# A nanobody against a DUF1902 domain, replacement by replacement

The starting design is a 123-residue nanobody modelled against a DUF1902 domain-containing protein from Eubacteriales. All structures and binding effects described here are computed predictions, not measurements.

Target: MKYVVFSCETADPEQEIGCTYGIYAENLRISDITSIREEAEELAALLNRMEVSPIHFRDVVEDFVEEKSSL

Starting design: QVQLQESGGGLVQAGGSLRLSCAASGQTGRRAYFGWFRQAPGKEREFVALIFWLTGRAYYADSVQGRFTISRDNAETTVYLQMNSLKPEDTAVYYCAAEVIDPDDPGSFYDYWGQGTQVTVSS

A model of the two together, with the target as the first chain:
């Protein structure tokens, strides 16, 4: 299974246009993981390097985000 | 700069056990995760095991699940790989890897690799 970064934009006249990044694989996806492209790319690389099973996809993403959010 | 030093490799008979250690020095930044990878001659480097530092949750390649255990020592920044029920197929150079986060630059991730330690399992 191959994990791929995707981006989305939120446009709001009262806010700056922002970009968040998610990861998808086949018919699975998690949106809005981070606003930092490099972080999403590293997460995707990690998921592919580990050959993460679909049943662990969300768990690995959550662990990764927890590690980053404790800065 | 972080430096990783593996130890504990060697020659062991099939069915035996070894424990690998990976010590990190330099203590720059916060560690996000530690992992073990291995490379047999003529093959690509493959994932073995990984542990997230903060959550403590561990993940394993299917080929080692139930035989190998990754663990950590929070006080010493050392990671271990306990390898039980070893098979000749486990023969490889084992590499410790770590991802370190620079708290002063949140978009920066630094991957560090050790020099590798040879594990040889004879039949």
């Amino acid at each position: 299974m191959k994990y791929v970064v995707f981006s989305c934009e939120t446009a709001d006249p009262e806010q700056e246009i922002g970009c968040t990044y998610g990861i998808y694989a086949e018919n699975l996806r998690i949106s809005d993981i981070t606003s930092i492209r490099e972080e999403a790319e590293e997460l995707a690389a990690l998921l592919n390097r580990m050959e993460v099973s679909p049943i662990h996809f969300r768990d690995v993403v959550e662990d990764f985000v927890e590690e980053k959010s404790s800065l | 700069q972080v430096q990783l030093q593996e130890s504990g490799g060697g020659l062991v008979q099939a069915g035996g056990s070894l424990r690998l250690s990976c010590a990190a020095s330099g203590q720059t930044g916060r560690r996000a995760y530690f992992g073990w990878f291995r490379q047999a001659p003529g093959k690509e480097r493959e994932f073995v095991a990984l542990i997230f530092w903060l959550t403590g949750r561990a993940y394993y390649a299917d080929s080692v699940q139930g035989r190998f255990t990754i663990s950590r020592d929070n006080a010493e920044t050392t990671v271990y790989l306990q390898m039980n029920s070893l098979k000749p197929e486990d023969t490889a150079v084992y590499y410790c890897a770590a991802e370190v986060i620079d708290p002063d630059d949140p978009g920066s991730f630094y991957d560090y690799w050790g020099q590798g330690t040879q594990v040889t399992v004879s039949s």

Numbering runs sequentially along each chain, without an antibody scheme. Target residues are always labelled as such; all others are the binder's.

The nanobody sits on a largely helical surface where acidic side chains surround hydrophobic ones. In CDR2, Phe52 lies against target Leu46, Val60, Asp63, Phe64 and Glu67, while the backbone of residues 53 to 55 hydrogen-bonds to that glutamate. Arg57 and Tyr59 engage target Asp63. Tyr33 in CDR1 and Phe109 in CDR3 meet target Glu42, and framework Phe37 and Phe47 rest on target Arg49 and Met50, respectively. This is the first working design, the reference from which mutants are made.

## Ala32Glu

The Ala32Glu mutant is expected to bind on par with the working design. Ala32 only grazes target Glu67. Glutamate reaches target Lys68 and forms a salt bridge, but also approaches the like-charged target Glu42, so attraction and repulsion may cancel. Ala32 stays.

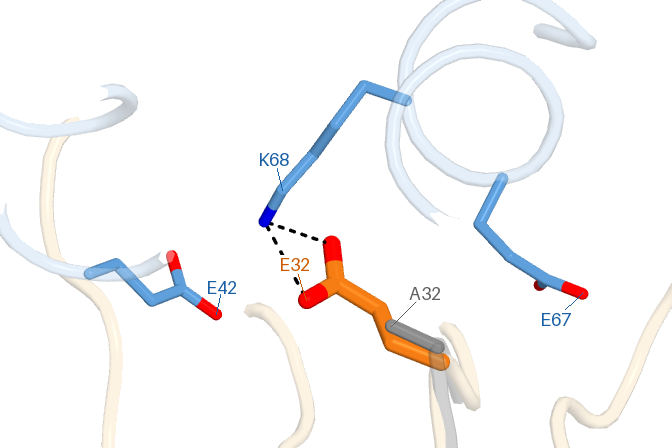
Ala32Glu near target Glu42, Glu67 and Lys68, with the old side chain gray, the new one orange and target residues blue. These views use one predicted model apiece and draw its polar contacts as dashes; only those that persist from model to model count as bonds in the text.

## Phe52Asn/Pro106Ala/Gly107Trp/Asp111Asn

Once Phe52Asn/Pro106Ala/Gly107Trp/Asp111Asn is in the sequence, predicted affinity is far lower. The mutant cannot be placed reliably, so its new contacts are unknown. The three CDR3 residues hardly touch the target beforehand, which makes losing the well-packed Phe52 ring the likeliest cause.

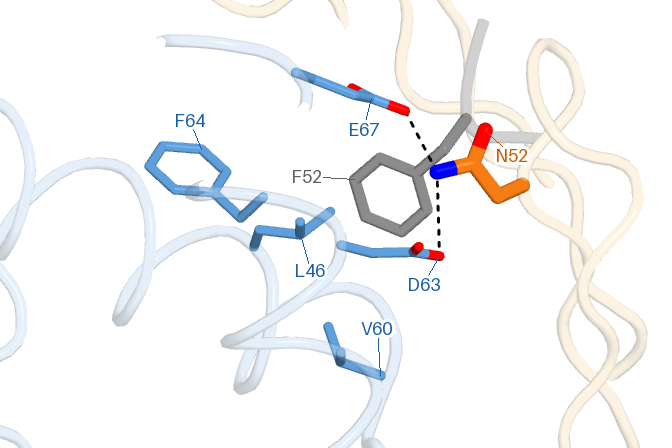
Phe52Asn with target Leu46, Val60, Asp63, Phe64 and Glu67.

## Tyr33Trp/Thr55Asp/Tyr59Ser/Phe109Trp

Here's the deal with Tyr33Trp/Thr55Asp/Tyr59Ser/Phe109Trp: it is predicted to bind much worse. No dependable pose emerges. Asp55 would put negative charge beside target Asp63 and Glu67, Ser59 gives up a ring lying on target Met50 and Val60, and either tryptophan could crowd its site.

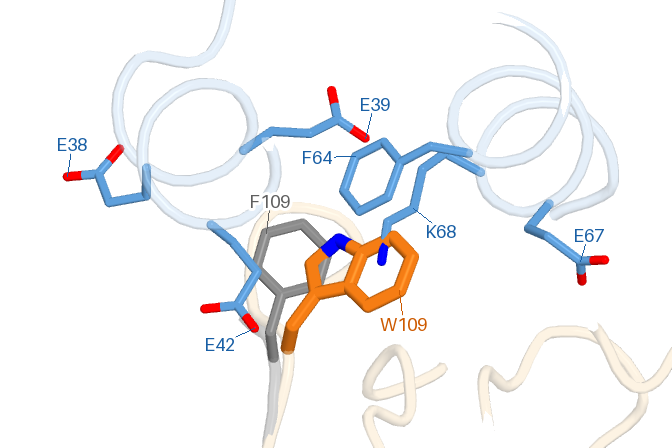
Phe109Trp, overlaid on the earlier pose, with target Glu39, Glu42, Phe64 and Lys68.

## Phe52Thr

For Phe52Thr, computed affinity is far below the working design's. This replacement alone leaves the binding arrangement uncertain. Threonine is short, branched and partly polar, and probably cannot cover target Leu46, Val60 and Phe64 as the broad phenyl ring does.

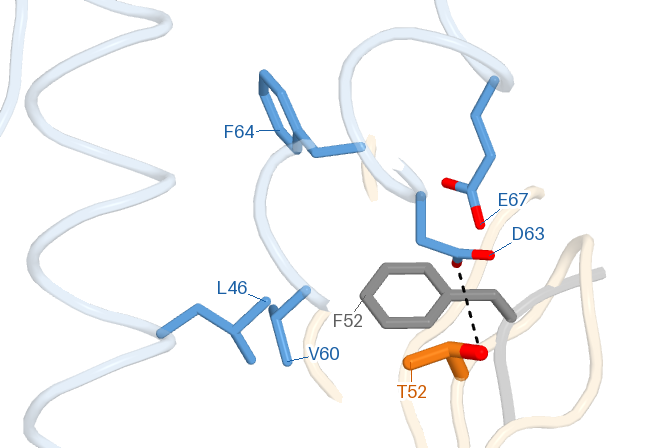
Phe52Thr beside target Leu46, Val60, Asp63, Phe64 and Glu67.

## Arg31Thr/Tyr33Met/Phe52Thr/Ile101Val

The expected effect of Arg31Thr/Tyr33Met/Phe52Thr/Ile101Val on affinity is strongly detrimental. Again the pose is unresolved. Methionine lacks the hydroxyl that Tyr33 offers target Glu42, but Phe52Thr suffices for a large predicted loss, so we learn little about its companions.

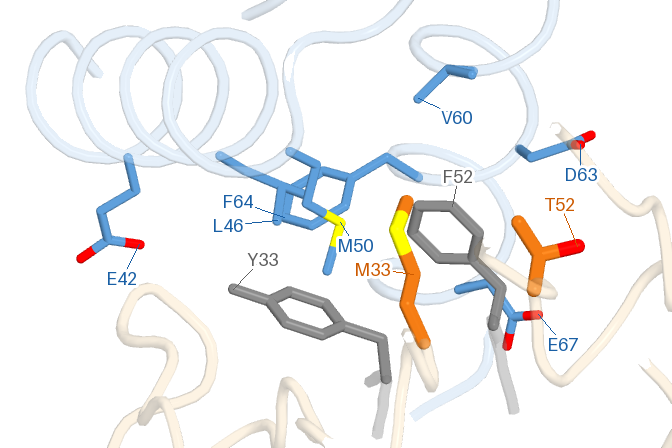
Phe52Thr and Tyr33Met with target Glu42, Leu46, Met50, Phe64 and Glu67.

## Tyr33Gln/Phe52Gln/Tyr59His/Gly107Ser

The predicted verdict on Tyr33Gln/Phe52Gln/Tyr59His/Gly107Ser is a severely impaired binder. It has no trustworthy placement. Glutamine and histidine can hydrogen-bond, but probably substitute poorly for the larger rings covering target Leu46, Met50 and Val60.

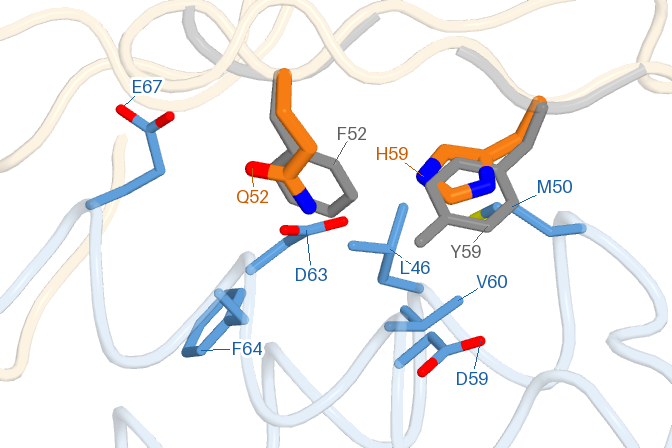
Tyr59His and Phe52Gln, overlaid on the earlier pose, with target Leu46, Met50, Val60, Asp63 and Phe64.

## Arg30Glu/Leu50Met/Leu54Met/Asp111Ser

Arg30Glu/Leu50Met/Leu54Met/Asp111Ser is predicted to bind more weakly than the working design. Its pose is uncertain. Arg30 forms a salt bridge with target Glu67, so reversing its charge could introduce repulsion. The methionines may also disturb packing on target Met50 and Glu67.

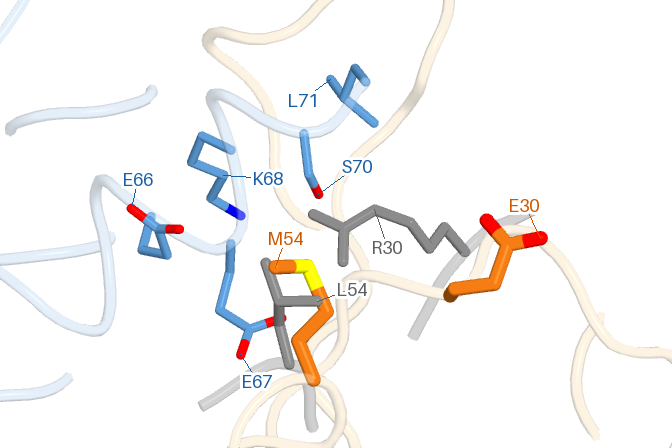
Arg30Glu and Leu54Met, overlaid on the earlier pose, with target Glu66, Glu67, Ser70 and Leu71.

## Arg30Phe

With Arg30Phe in place, predicted affinity is essentially unchanged. Phenylalanine makes no lasting contact, surrendering arginine's bonds to target Glu67 and Ser70 and its packing on target Leu71. A salt bridge that looks convincing can evidently contribute little, perhaps because water competes for it. Arg30 stays.

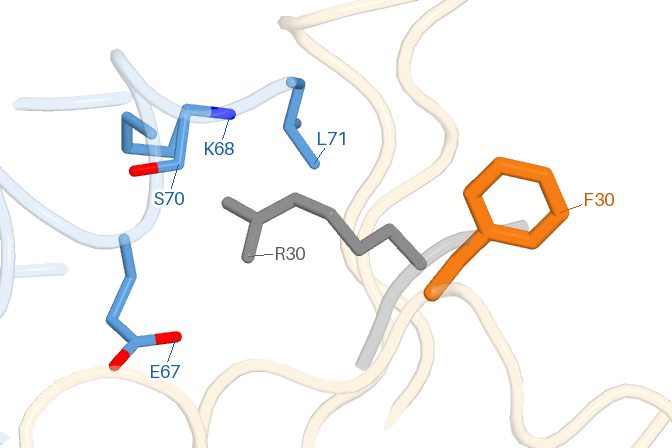
Arg30Phe near target Glu67, Lys68, Ser70 and Leu71.

## Ala32Phe

Ala32Phe is predicted to bind the target much better. Where alanine hardly reaches, the ring packs against target Phe64, Glu67 and Lys68. It probably fills unused space, covering an aromatic neighbor and the hydrocarbon stems of charged side chains without glutamate's repulsion.

Nearby contacts adjust: Leu54 gains target Ser70, and Thr55 switches a hydrogen bond from target Asp63 to Glu67. Arg30 lets go of target Ser70, and Phe52 of target Val60. This mutant becomes the working design.

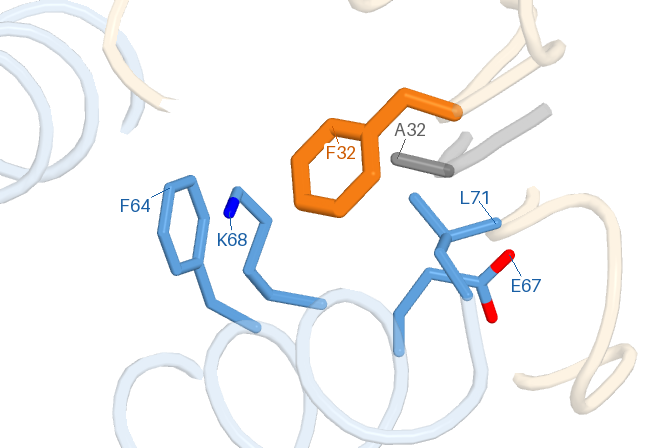
Ala32Phe with target Phe64, Glu67, Lys68 and Leu71.

## Arg30Tyr/Tyr33Asp/Arg57Ile/Tyr59Lys

Arg30Tyr/Tyr33Asp/Arg57Ile/Tyr59Lys has far lower computed affinity than the new working design. No reliable complex forms in the model. The replacements remove the salt bridge from Arg57 to target Asp63, the Tyr59 ring beside it, and Tyr33, which now hydrogen-bonds to target Arg49. Their separate costs are unknown.

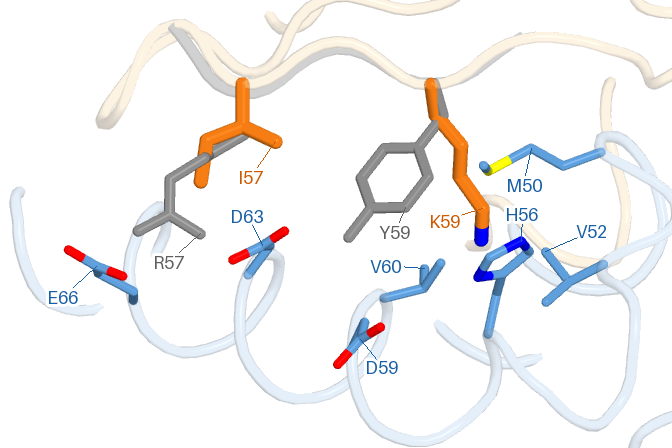
Tyr59Lys and Arg57Ile, overlaid on the earlier pose, with target Met50, Asp59, Val60 and Asp63.

## Tyr33Arg

The predicted effect of Tyr33Arg is highly detrimental. Tyrosine rests on target Leu46 and bonds to target Arg49. Arginine instead pairs with target Glu67, the pose shifts, and Phe32 loses its packing on target Phe64 and Glu67. New CDR2 contacts apparently cannot compensate. On an acidic surface, positive charge still needs the right location.

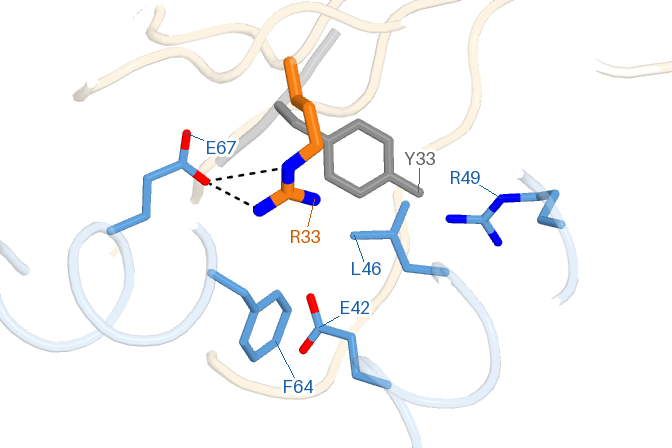
Tyr33Arg with target Glu42, Leu46, Arg49, Phe64 and Glu67.

## Tyr33Asp/Phe52Leu/Trp53Tyr/Leu54His

For Tyr33Asp/Phe52Leu/Trp53Tyr/Leu54His, the computed verdict is a greatly impaired binder. Its position on the target is undetermined. Both rings touching target Leu46 disappear, a plausible cause, though this combination cannot tell us whether Leu52 alone would serve.

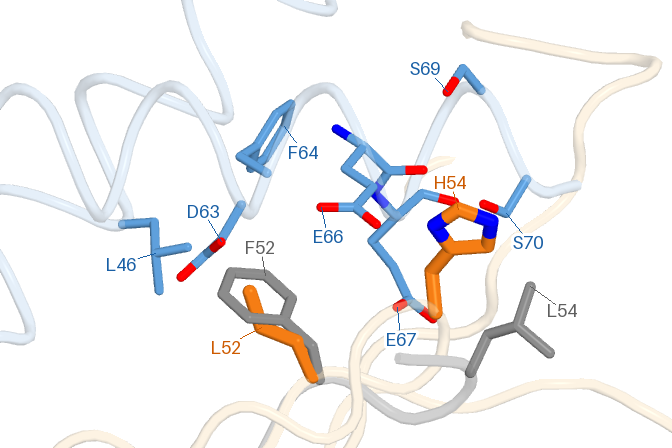
Phe52Leu and Leu54His, overlaid on the earlier pose, with target Leu46, Phe64, Glu67 and Ser70.

## Tyr59Phe/Pro106Val/Gly107Ala/Asp111Gly

Tyr59Phe/Pro106Val/Gly107Ala/Asp111Gly is expected to bind far more weakly than the working design. Phe59 preserves packing but lacks the hydroxyl that bonds to target Asp63 and the backbone of target Asp59. Gly111 abandons a salt bridge to target Arg49 and may loosen CDR3. These losses seem to outweigh Val106 reaching target Leu71 and new salt bridges from Arg57 and Glu99.

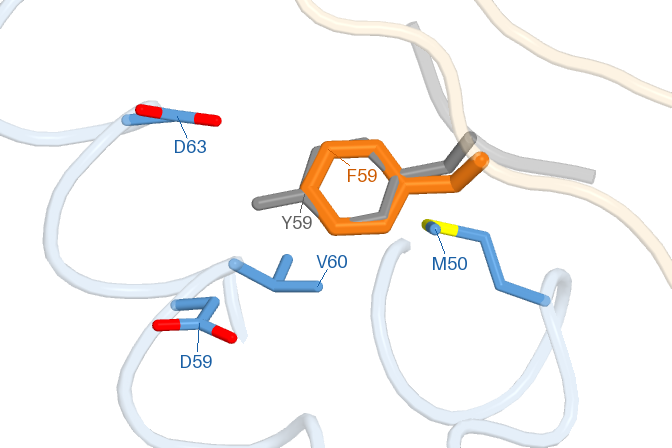
Tyr59Phe beside target Met50, Asp59, Val60 and Asp63.

## Phe32Tyr/Leu50Met/Gly107Tyr/Phe109Asn

Once Phe32Tyr/Leu50Met/Gly107Tyr/Phe109Asn is introduced, expected affinity drops sharply. The binder's Tyr32 and Met50 keep their predecessors' partners, and Tyr107 gains target Ile36. Asn109 trades broad ring packing for hydrogen bonds to target Glu42 and Lys68, while Phe52 slips off target Phe64. Lost packing is a reasonable explanation, although no replacement is isolated.

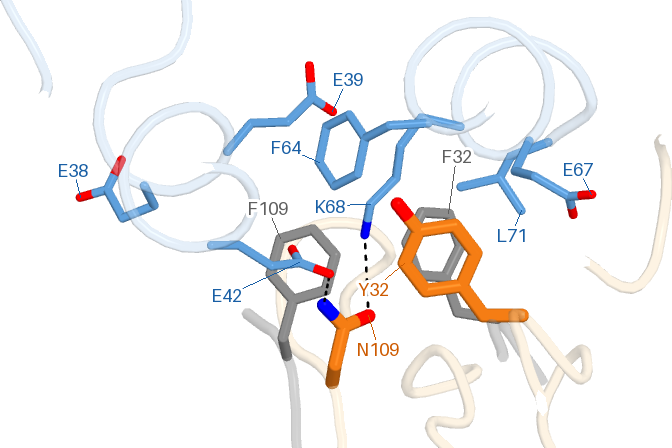
Phe109Asn and Phe32Tyr with target Glu39, Glu42, Phe64, Glu67 and Lys68.

## Leu54Arg/Ile101Val/Gly107Tyr/Asp111Phe

Leu54Arg/Ile101Val/Gly107Tyr/Asp111Phe binds the target better in the prediction. Arg54 and Val101 preserve existing contacts, with no salt bridge from the arginine. Tyr107 packs on target Ile36. Phe111 exchanges the salt bridge with target Arg49 for packing against it, and removes a negative charge near target Glu42. Added coverage and less repulsion may together outweigh Phe109 leaving target Phe64. All four replacements enter the working design.

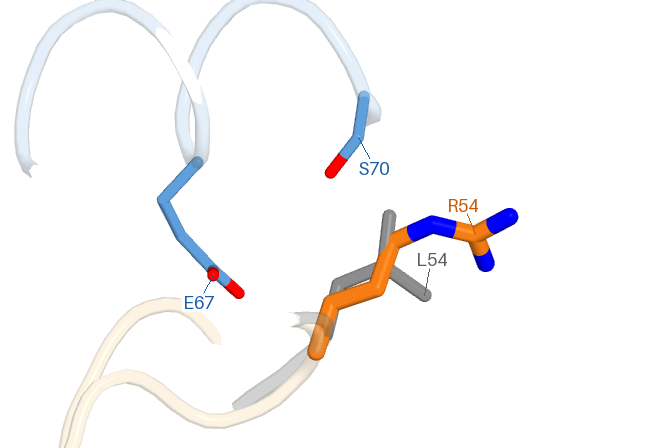
Leu54Arg with target Glu67 and Ser70.

## Leu50Phe/Thr55Ser/Pro106Leu/Phe109Tyr

Computed affinity for Leu50Phe/Thr55Ser/Pro106Leu/Phe109Tyr is higher than for the working design. Phe50 extends leucine's contact with target Met50 to target Leu46 and Val60. Tyr109 keeps a ring on target Glu42 and Lys68 and adds a hydrogen bond to the lysine. Ser55 and Leu106 retain their positions' hydrogen bonds.

Tyr33 and Phe37 also gain target Met50, while Tyr59 leaves it. Fuller coverage of this hydrophobic patch may explain the result, but credit belongs to the set, which is carried forward.

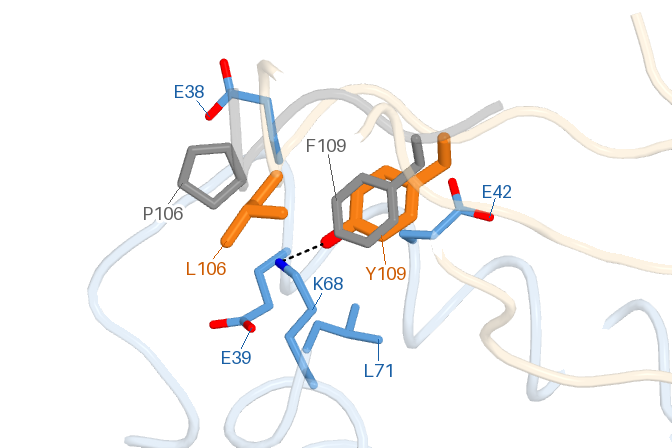
Phe109Tyr and Pro106Leu with target Glu39, Glu42, Lys68 and Leu71.

## Arg31Leu/Arg54Met/Tyr59Leu/Tyr109Phe

The expected effect of Arg31Leu/Arg54Met/Tyr59Leu/Tyr109Phe is detrimental. Leu59 touches target Val52 and His56 but cannot make tyrosine's hydrogen bonds to target Asp59 and Asp63. Phe109 likewise loses the bond to target Lys68, Met54 leaves target Ser70, and Phe47 drops a backbone bond to target Glu51. The missing polar contacts probably contribute.

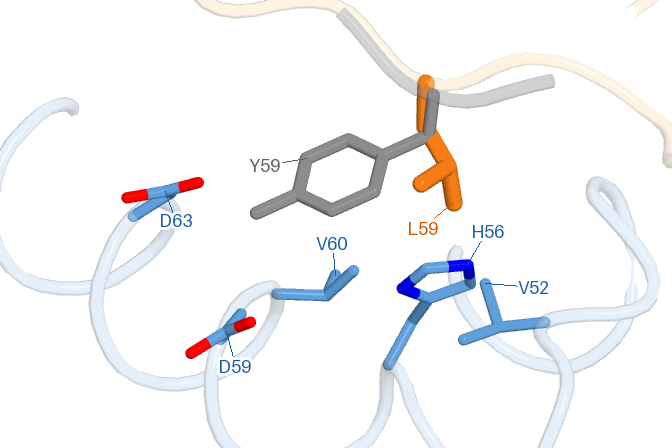
Tyr59Leu with target Val52, His56, Asp59, Val60 and Asp63.

## Arg57Asp/Tyr59Val/Tyr107Met/Tyr109Phe

The predicted verdict on Arg57Asp/Tyr59Val/Tyr107Met/Tyr109Phe is a much poorer binder. It yields no credible pose. Asp57 would face target Asp63 with like charge, just as Val59 removes another bond to that residue. The CDR3 replacements could further weaken contact with target Ile36 and Lys68.

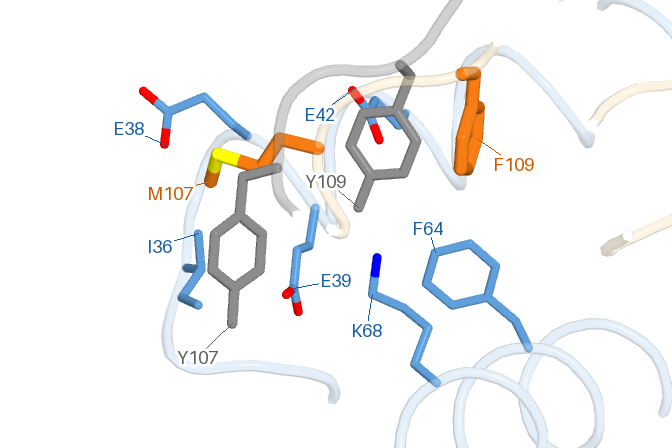
Tyr109Phe and Tyr107Met, overlaid on the earlier pose, with target Ile36, Glu42 and Lys68.

## Arg30Trp

Arg30Trp is predicted to bind about as well as the working design. Tryptophan keeps the packing on target Leu71 but loses the hydrogen bond to its backbone, while Arg54 gains contact with that leucine. As with Arg30Phe, this position seems undemanding. The replacement is not kept.

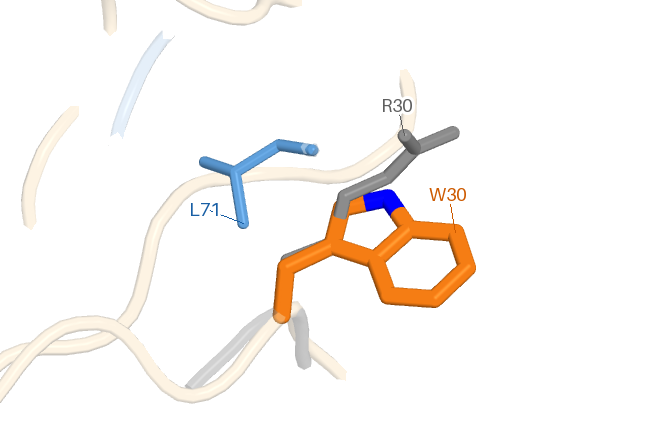
Arg30Trp beside target Leu71.

## What this target wants from a binder

The best design combines Ala32Phe, Leu54Arg/Ile101Val/Gly107Tyr/Asp111Phe and Leu50Phe/Thr55Ser/Pro106Leu/Phe109Tyr. It has a confidently modelled interface and is predicted to bind far better than the start.

Final design: QVQLQESGGGLVQAGGSLRLSCAASGQTGRRFYFGWFRQAPGKEREFVAFIFWRSGRAYYADSVQGRFTISRDNAETTVYLQMNSLKPEDTAVYYCAAEVVDPDDLYSYYFYWGQGTQVTVSS

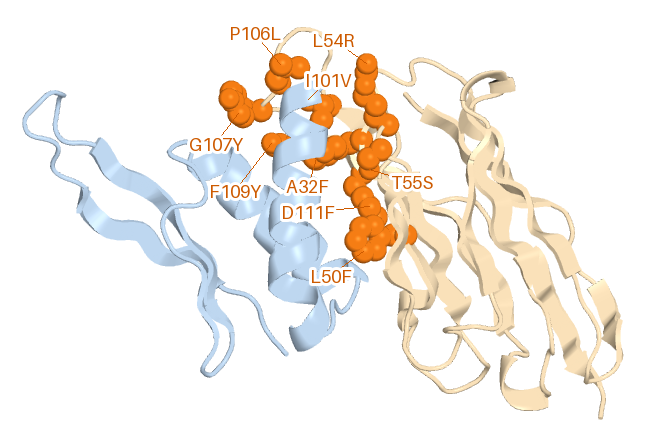
The final complex, with the target pale blue, the binder pale orange and side chains that differ from the start as orange spheres.

Despite the target's acidity, the predictions favor aromatic coverage of its hydrophobic patch. Single replacements give the firmest support: Phe32 against target Phe64 and Lys68, Phe52 against target Leu46 and Phe64, and Tyr33 between target Leu46 and Arg49. Phe50, Tyr107 and Phe111 extend the coverage, although each arrives with other changes.

The predictions also favor rings that can hydrogen-bond at positions 59 and 109, facing target Asp63 and Lys68. Every mutant lacking Tyr59 fares worse, though none isolates it. The best design preserves Arg57 opposite target Asp63 and the CDR2 backbone bonds to target Glu67, while position 30 tolerates aromatic alternatives.

The changes to avoid, on these predictions, are small polar residues at 52, arginine at 33 and, less certainly, acidic residues at 30, 55 or 57. A new salt bridge or hydrogen bond is unlikely to pay for removing a well-packed ring.